# Antibody Fv variants against a bacterial SnoaL-like domain-containing protein

The target is a bacterial SnoaL-like domain-containing protein.

Target sequence: MDIKAYWQAVLRQDTPAIREYFWEDAYICWHNTDERFTVEEFIRANCEYPGQWDGEVKRLVQDGDQIAVAVRVWTEDGASSFHAVSFLTVRQGKICAIDEYWGEDGEPPQWRKEKQIGTPIGAGYGDEK

Starting Fv, with the heavy chain (HC) and light chain (LC) each numbered sequentially: VH: QVQLQESGPGLVKPSETLSLTCTVSGFSVSKYDLHWVRQAPGKGLEWLGVIDLNGNTEYNTPFTSRLTISVDTSKNQFSLKLSSVTAADTAVYYCARSRLSHLDHWGQGTLVTVSS VL: EIVLTQSPDFQSVTPKEKVTITCRASQSVTSAFHWYQQKPDQSPKLLIKHADRLHSGIPSRFSGSGSGTDFTLTINSLEAEDAATYYCQQGFNNPWTFGQGTKLEIK

Co-folded model of the target and the binder:
Amino acid sequence: MDIKAYWQAVLRQDTPAIREYFWEDAYICWHNTDERFTVEEFIRANCEYPGQWDGEVKRLVQDGDQIAVAVRVWTEDGASSFHAVSFLTVRQGKICAIDEYWGEDGEPPQWRKEKQIGTPIGAGYGDEK
Amino acid sequence: QVQLQESGPGLVKPSETLSLTCTVSGFSVSKYDLHWVRQAPGKGLEWLGVIDLNGNTEYNTPFTSRLTISVDTSKNQFSLKLSSVTAADTAVYYCARSRLSHLDHWGQGTLVTVSS
Amino acid sequence: EIVLTQSPDFQSVTPKEKVTITCRASQSVTSAFHWYQQKPDQSPKLLIKHADRLHSGIPSRFSGSGSGTDFTLTINSLEAEDAATYYCQQGFNNPWTFGQGTKLEIK
């Protein structure tokens, strides 16, 4: 399964392309909001969401039928930005289950900034945010 | 700022191995997909292959027996080796970085001439 | 392999004209389709990503349209610095492929 092609379809909100990645009886869970979707419900949740989205894969691990992927996604106008981690179970090249965790990008809370706890991830030669 | 720069010999003899290195700055080679693309003089762009962020490679069909793409994380570099070259391999070689499906940053390119 | 066919191969144009370049894919590439500009003796530069989205820093006179198999690059009010070769590219399937190029020259 081509995980980057799957995310391209998701970010472009390409309903026919997204559907082809799933078994008909697959399910998708968004654990940060306690939601379980059928495939058609997931397509609606993704493709009816406003904005022009782009993204990139930050980390990818595959072990047999299990895929874990970390992505960053953002709107082209820069108004929204998220990181997500997805755990996909794949059977014969198609997705049968997703467990997914979304977090909106933002500033560290003021109390950590005041105490000078942590440094920016991009300090040095690391990834772009 | 993101930069890629190709380096290597500009002249290679027929039947020998063409070897190029791409040195990058502003990002880690271990966190992006990295590509080689070439352009014969006066011709269009030809995709050669990719090494993904996990180290897996995919090569364009004509090159599967001759091409090796590899990464050296400690030097923040990736490389191309093309064996058994002929005059048809004379080209400008570009290294590039991709997002999901497009090449957002390219090196300056280096001309490699295959001549006896 | 997905073949990309551009039209025209060459066009001589006057500044301030509207220019249209097309690219046809041999099968659907969805929106995994992009446009690049290459000036003489330079590396290619990304212009339009995902068929219709302007890359950061590219002038608004450039635009793209299309999905599936038929794609168009438009330059509204051509500038002299737009003289270059333009390439389409698909990243839907390996191997990634480019169109043969369209060379624009200024009259």

All structures and effects on binding described here are computational predictions, not measurements.

## 1. LC Arg53Thr

The change Arg53Thr, in CDR-L2, gives a large predicted loss of affinity. In the parent sequence, LC Arg53 lies against target Arg12, Gln52 and Glu76, forms a salt bridge with Glu76 and donates a hydrogen bond to the backbone of target Trp53. With threonine, the antibody cannot be placed reliably on the target. The short side chain probably cannot reach these partners, a cost that appears to outweigh any relief of repulsion from target Arg12. Arginine stays.

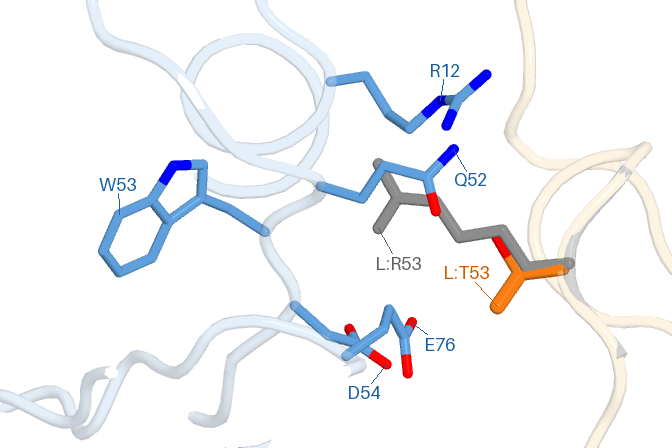
LC Arg53Thr overlaid on the parent pose, with the old side chain in gray, the new one in orange and target Arg12, Gln52, Trp53, Asp54 and Glu76 in blue. Here and below, any dashes link polar atoms that lie close in one sampled model; the text follows the consensus of the predictions, so the two can differ.

## 2. HC Leu100Phe

In CDR-H3, Leu100Phe is expected to reduce affinity sharply. HC Leu100 nestles among target Lys4, Trp7, Gln8 and Gly55, whereas the variant has no dependable binding orientation. Phenylalanine is also hydrophobic, but its rigid ring may be too large for this space. The change is dropped.

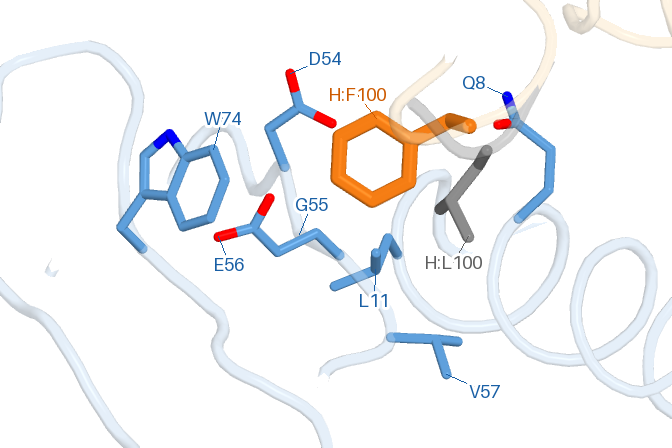
HC Leu100Phe overlaid on the parent pose, near target Gln8, Leu11, Gly55 and Trp74.

## 3. LC Ser31Asn

With Ser31Asn in CDR-L1, the modelled interface deteriorates severely. LC Ser31 rests against target Arg12 and hydrogen bonds to it. Asparagine can also form hydrogen bonds, but its bulkier amide may fit poorly so close to the backbone. The variant's placement is too uncertain to confirm this, and serine is retained.

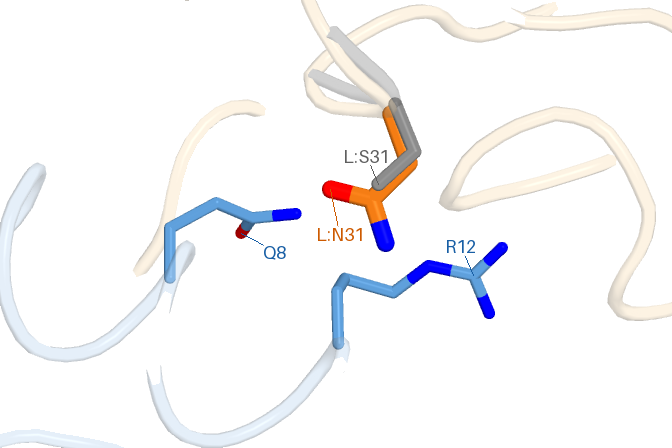
LC Ser31Asn superimposed on the parent pose, with target Gln8 and Arg12.

## 4. HC Leu100Ile

Leu100Ile, at the same CDR-H3 position as variant 2, is expected to hurt binding greatly. No convincing complex emerges to show what replaces leucine's contacts with target Lys4, Trp7, Gln8 and Gly55. Isoleucine matches leucine in size but branches nearer the backbone. Taken with the phenylalanine result, this suggests that the site selects for shape as well as hydrophobicity. Leucine remains.

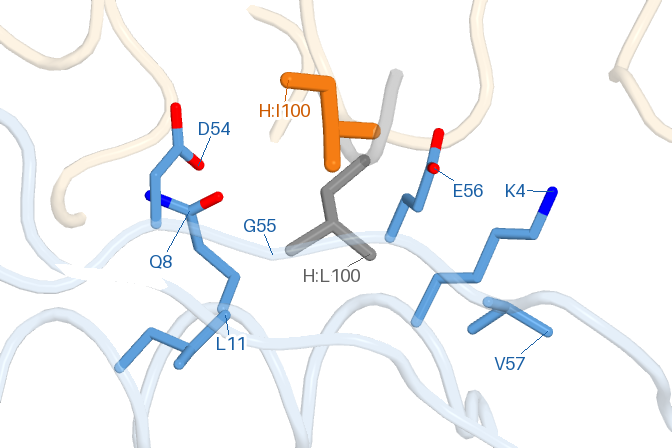
HC Leu100Ile overlaid on the parent pose, near target Lys4, Gln8, Leu11 and Gly55.

## 5. LC Val29Tyr

Val29Tyr in CDR-L1 brings a large predicted loss. LC Val29 has no persistent contact with the target, and the variant cannot be positioned with confidence, so contacts do not explain the result. One possibility is that the large ring distorts the loop carrying LC Ser31. The parent sequence stands.

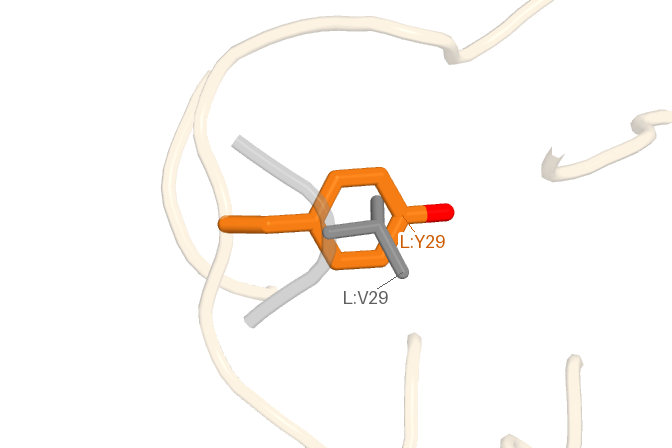
LC Val29Tyr superimposed on the parent pose, with no target residue close enough to draw.

## 6. HC Lys31Asn

The CDR-H1 change Lys31Asn leaves predicted affinity about the same. Both side chains only graze target Val57, so the positive charge seems to contribute little. Elsewhere, HC Arg99 loses its packing against target Glu56 without evident net cost. The change is not carried forward.

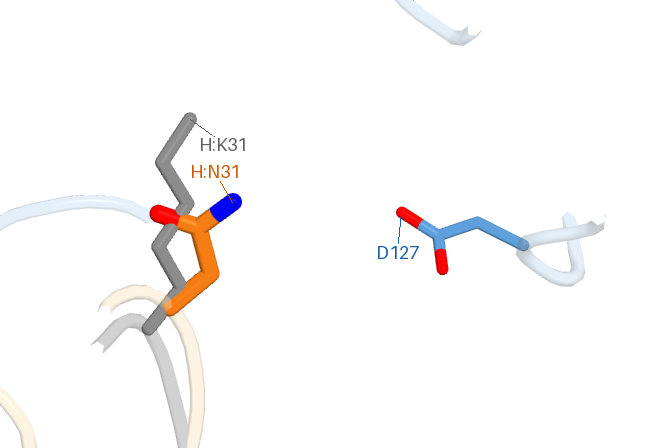
HC Lys31Asn, shown with target Asp127.

## 7. HC Ser28Pro

Ser28Pro, also in CDR-H1, is expected to enhance affinity. Serine makes no lasting contact here, but proline rests against target Tyr125. Its nonpolar ring suits an aromatic partner, and its restricted backbone may also steady the loop. This variant becomes the parent sequence.

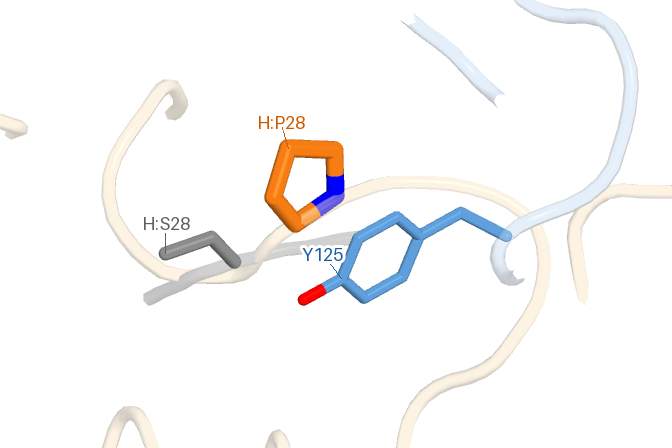
HC Ser28Pro, shown with target Tyr125.

## 8. HC His102Tyr

When His102Tyr is made in CDR-H3, the modelled interface improves. Histidine scarcely reaches target Asp54, whereas tyrosine forms a hydrogen bond with it. The longer side chain probably brings its hydroxyl within range of the carboxylate. Although HC Leu100 no longer lies against target Gln8, the balance is favorable, and HC Tyr102 joins HC Pro28 in the parent sequence.

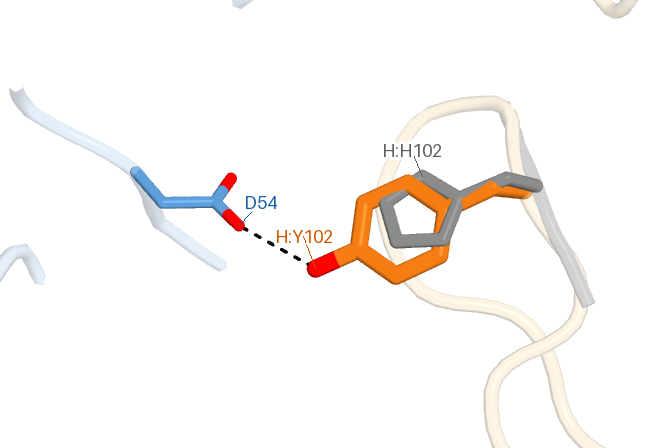
HC His102Tyr, shown with target Asp54.

## 9. HC Asn54Trp

In CDR-H2, Asn54Trp produces a predicted loss. HC Asn54 hydrogen bonds to the backbone of target Leu60. Tryptophan also makes such a bond and adds packing against target Arg59 and Leu60, so the contacts alone do not account for the loss. Accommodating the bulky ring may cost more than its packing returns. Asparagine is kept.

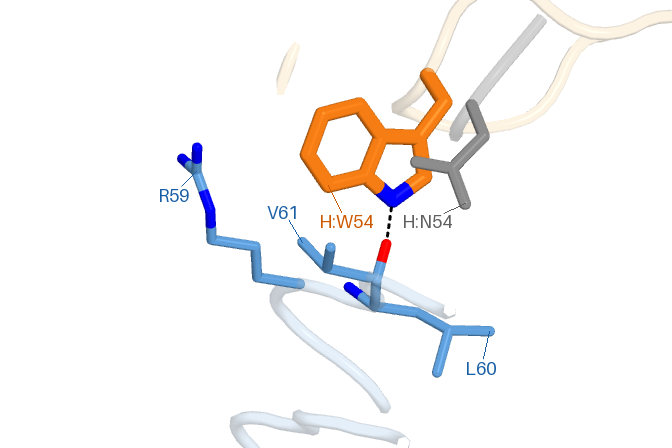
HC Asn54Trp beside target Arg59, Leu60 and Val61.

## 10. HC Thr57Ile

Thr57Ile, further along CDR-H2, is expected neither to help nor to hurt appreciably. Neither residue engages the target consistently, which may be why exchanging a polar side chain for a nonpolar one matters so little. Threonine stays.

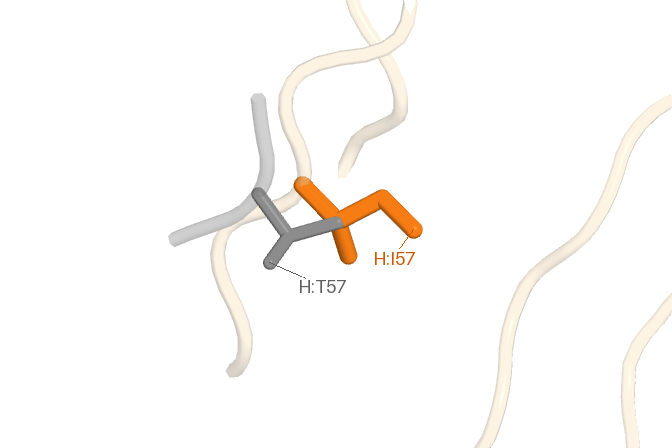
HC Thr57Ile, with no target residue near enough to show.

## 11. LC Ser31Gln

The change Ser31Gln in CDR-L1 is expected to reduce affinity. Serine in the current parent sequence and glutamine in the variant both lie against target Arg12, and HC Leu100 regains its contact with target Gln8. These contacts offer no clear cause. Because asparagine also fares poorly here, a preference for a small side chain is a reasonable inference. Serine is again retained.

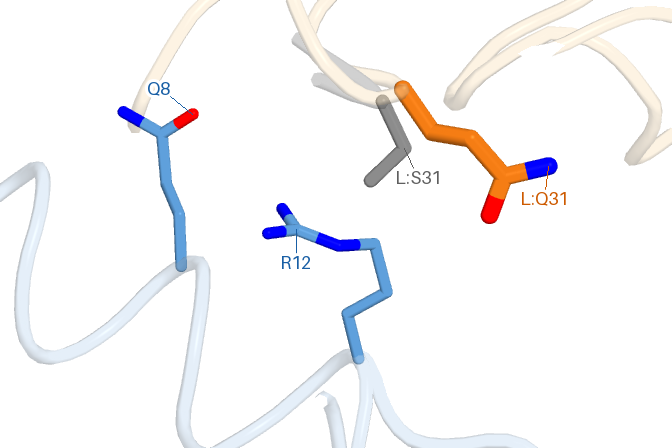
LC Ser31Gln beside target Gln8 and Arg12.

## 12. HC Ser101Arg

With Ser101Arg in CDR-H3, the predicted loss is large. HC Ser101 hydrogen bonds to target Gln8, while the variant settles into no reliable binding arrangement. Arginine probably crowds the target helix, and its charge may be unwelcome near target Lys4. The change is discarded.

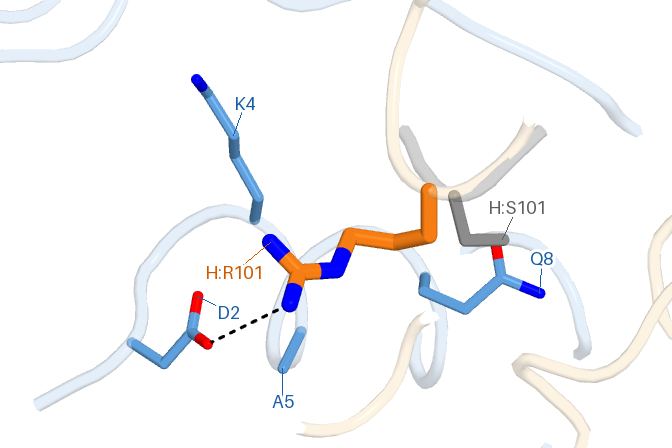
HC Ser101Arg, shown with target Asp2, Lys4, Ala5 and Gln8.

## 13. LC Phe92His

After Phe92His in CDR-L3, the modelled interface is about as good as before. Either ring merely brushes target Asp2, consistent with a position at the edge of the site. The parent sequence keeps phenylalanine.

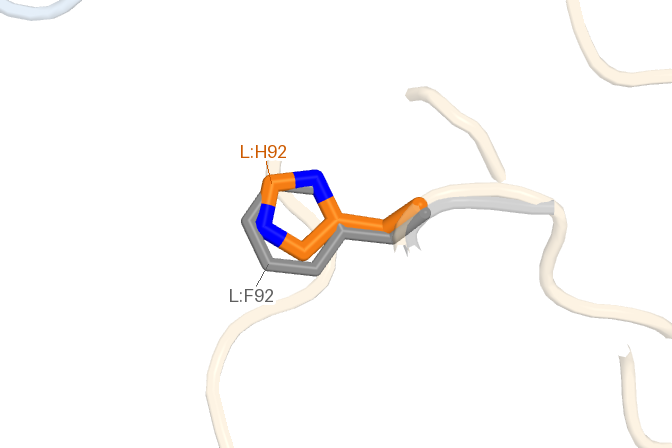
LC Phe92His, with no target residue close enough to draw.

## 14. HC Ser101Thr

Ser101Thr in CDR-H3 yields a large predicted gain. Serine's hydrogen bond to target Gln8 gives way to threonine's packing against target Ala5 and Gln8. One added methyl group seems to fit the helix surface where the much longer arginine does not.

The surrounding contacts shift as well. HC Tyr32 gains a hydrogen bond to target Glu56, HC Arg99 settles against target Gly55, and HC Leu100 trades its contact with target Lys4 for one with Gln8. LC Arg53 loses its salt bridge to target Glu76. The benefit may therefore come partly from a wider adjustment of the interface. This variant becomes the parent sequence.

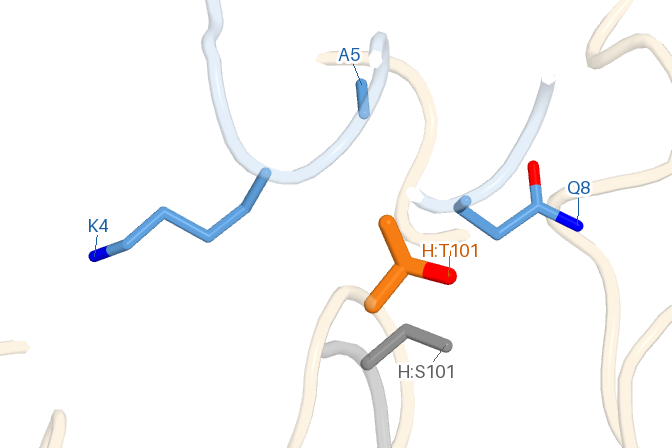
HC Ser101Thr beside target Lys4, Ala5 and Gln8.

## 15. LC Phe92Lys

Phe92Lys in CDR-L3 has essentially no effect on predicted affinity. Phenylalanine now makes glancing contact with target Asp2, Ala5 and Tyr21, and lysine does the same, forming no salt bridge despite its charge. As with histidine, the position appears tolerant, and the change is not adopted.

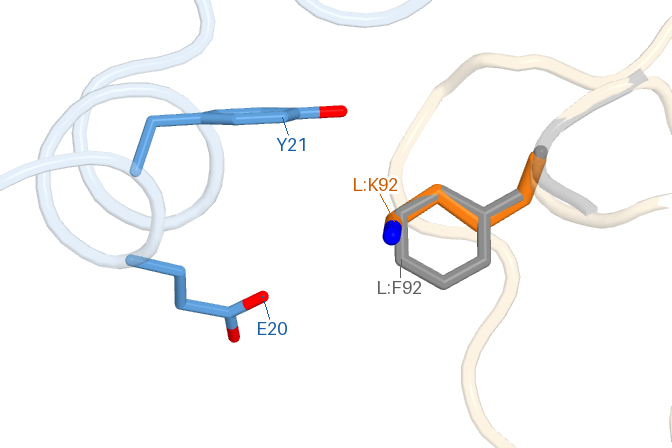
LC Phe92Lys, shown with target Glu20 and Tyr21.

## The final design

Variant 14 is the best overall. It carries HC Ser28Pro, HC Ser101Thr and HC His102Tyr, and its confidently modelled interface represents a large predicted gain over the start.

Final sequence: VH: QVQLQESGPGLVKPSETLSLTCTVSGFPVSKYDLHWVRQAPGKGLEWLGVIDLNGNTEYNTPFTSRLTISVDTSKNQFSLKLSSVTAADTAVYYCARSRLTYLDHWGQGTLVTVSS VL: EIVLTQSPDFQSVTPKEKVTITCRASQSVTSAFHWYQQKPDQSPKLLIKHADRLHSGIPSRFSGSGSGTDFTLTINSLEAEDAATYYCQQGFNNPWTFGQGTKLEIK

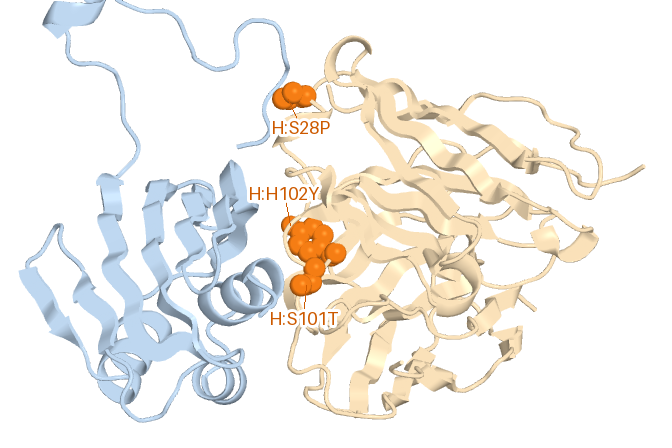
The whole final complex, with the target in pale blue, the binder in pale orange and the side chains that differ from the start as orange spheres.

## What this target wants from a binder

The predictions favor a closely fitted CDR-H3 spanning the target helix around Gln8 and the strand from Asp54 to Glu56. They prefer leucine at HC 100, against target Trp7, Gln8 and Gly55, and compact threonine at HC 101, against target Ala5 and Gln8. At HC 102, tyrosine supplies a hydrogen bond to target Asp54. Outside this loop, they favor proline at HC 28 against target Tyr125, and asparagine over tryptophan at HC 54 by the backbone of target Leu60.

On the light chain, the preferred residue at LC 31 is small, polar serine, which in the final model hydrogen bonds to target Gln8 and Asp14. At LC 53 it is long-reaching arginine, lying against target Arg12 and Gln52.

Complementary charges complete the modelled site. HC Asp33 pairs with target Lys4, HC Arg99 with target Glu56, LC Lys49 with target Asp54 and Glu76, and LC Asp52 with target Arg12. HC Tyr32 adds a hydrogen bond to target Glu56, as LC His50 does to target Gln8 and Asp54. These binder positions are not varied, so their individual importance is untested.

The predictions argue against an aromatic or β-branched residue at HC 100, a long positive side chain at HC 101, amides at LC 31, a short side chain at LC 53, and bulky rings at LC 29 or HC 54. They are largely indifferent to the changes tried at HC 31, HC 57 and LC 92, where contact with the target is marginal or absent.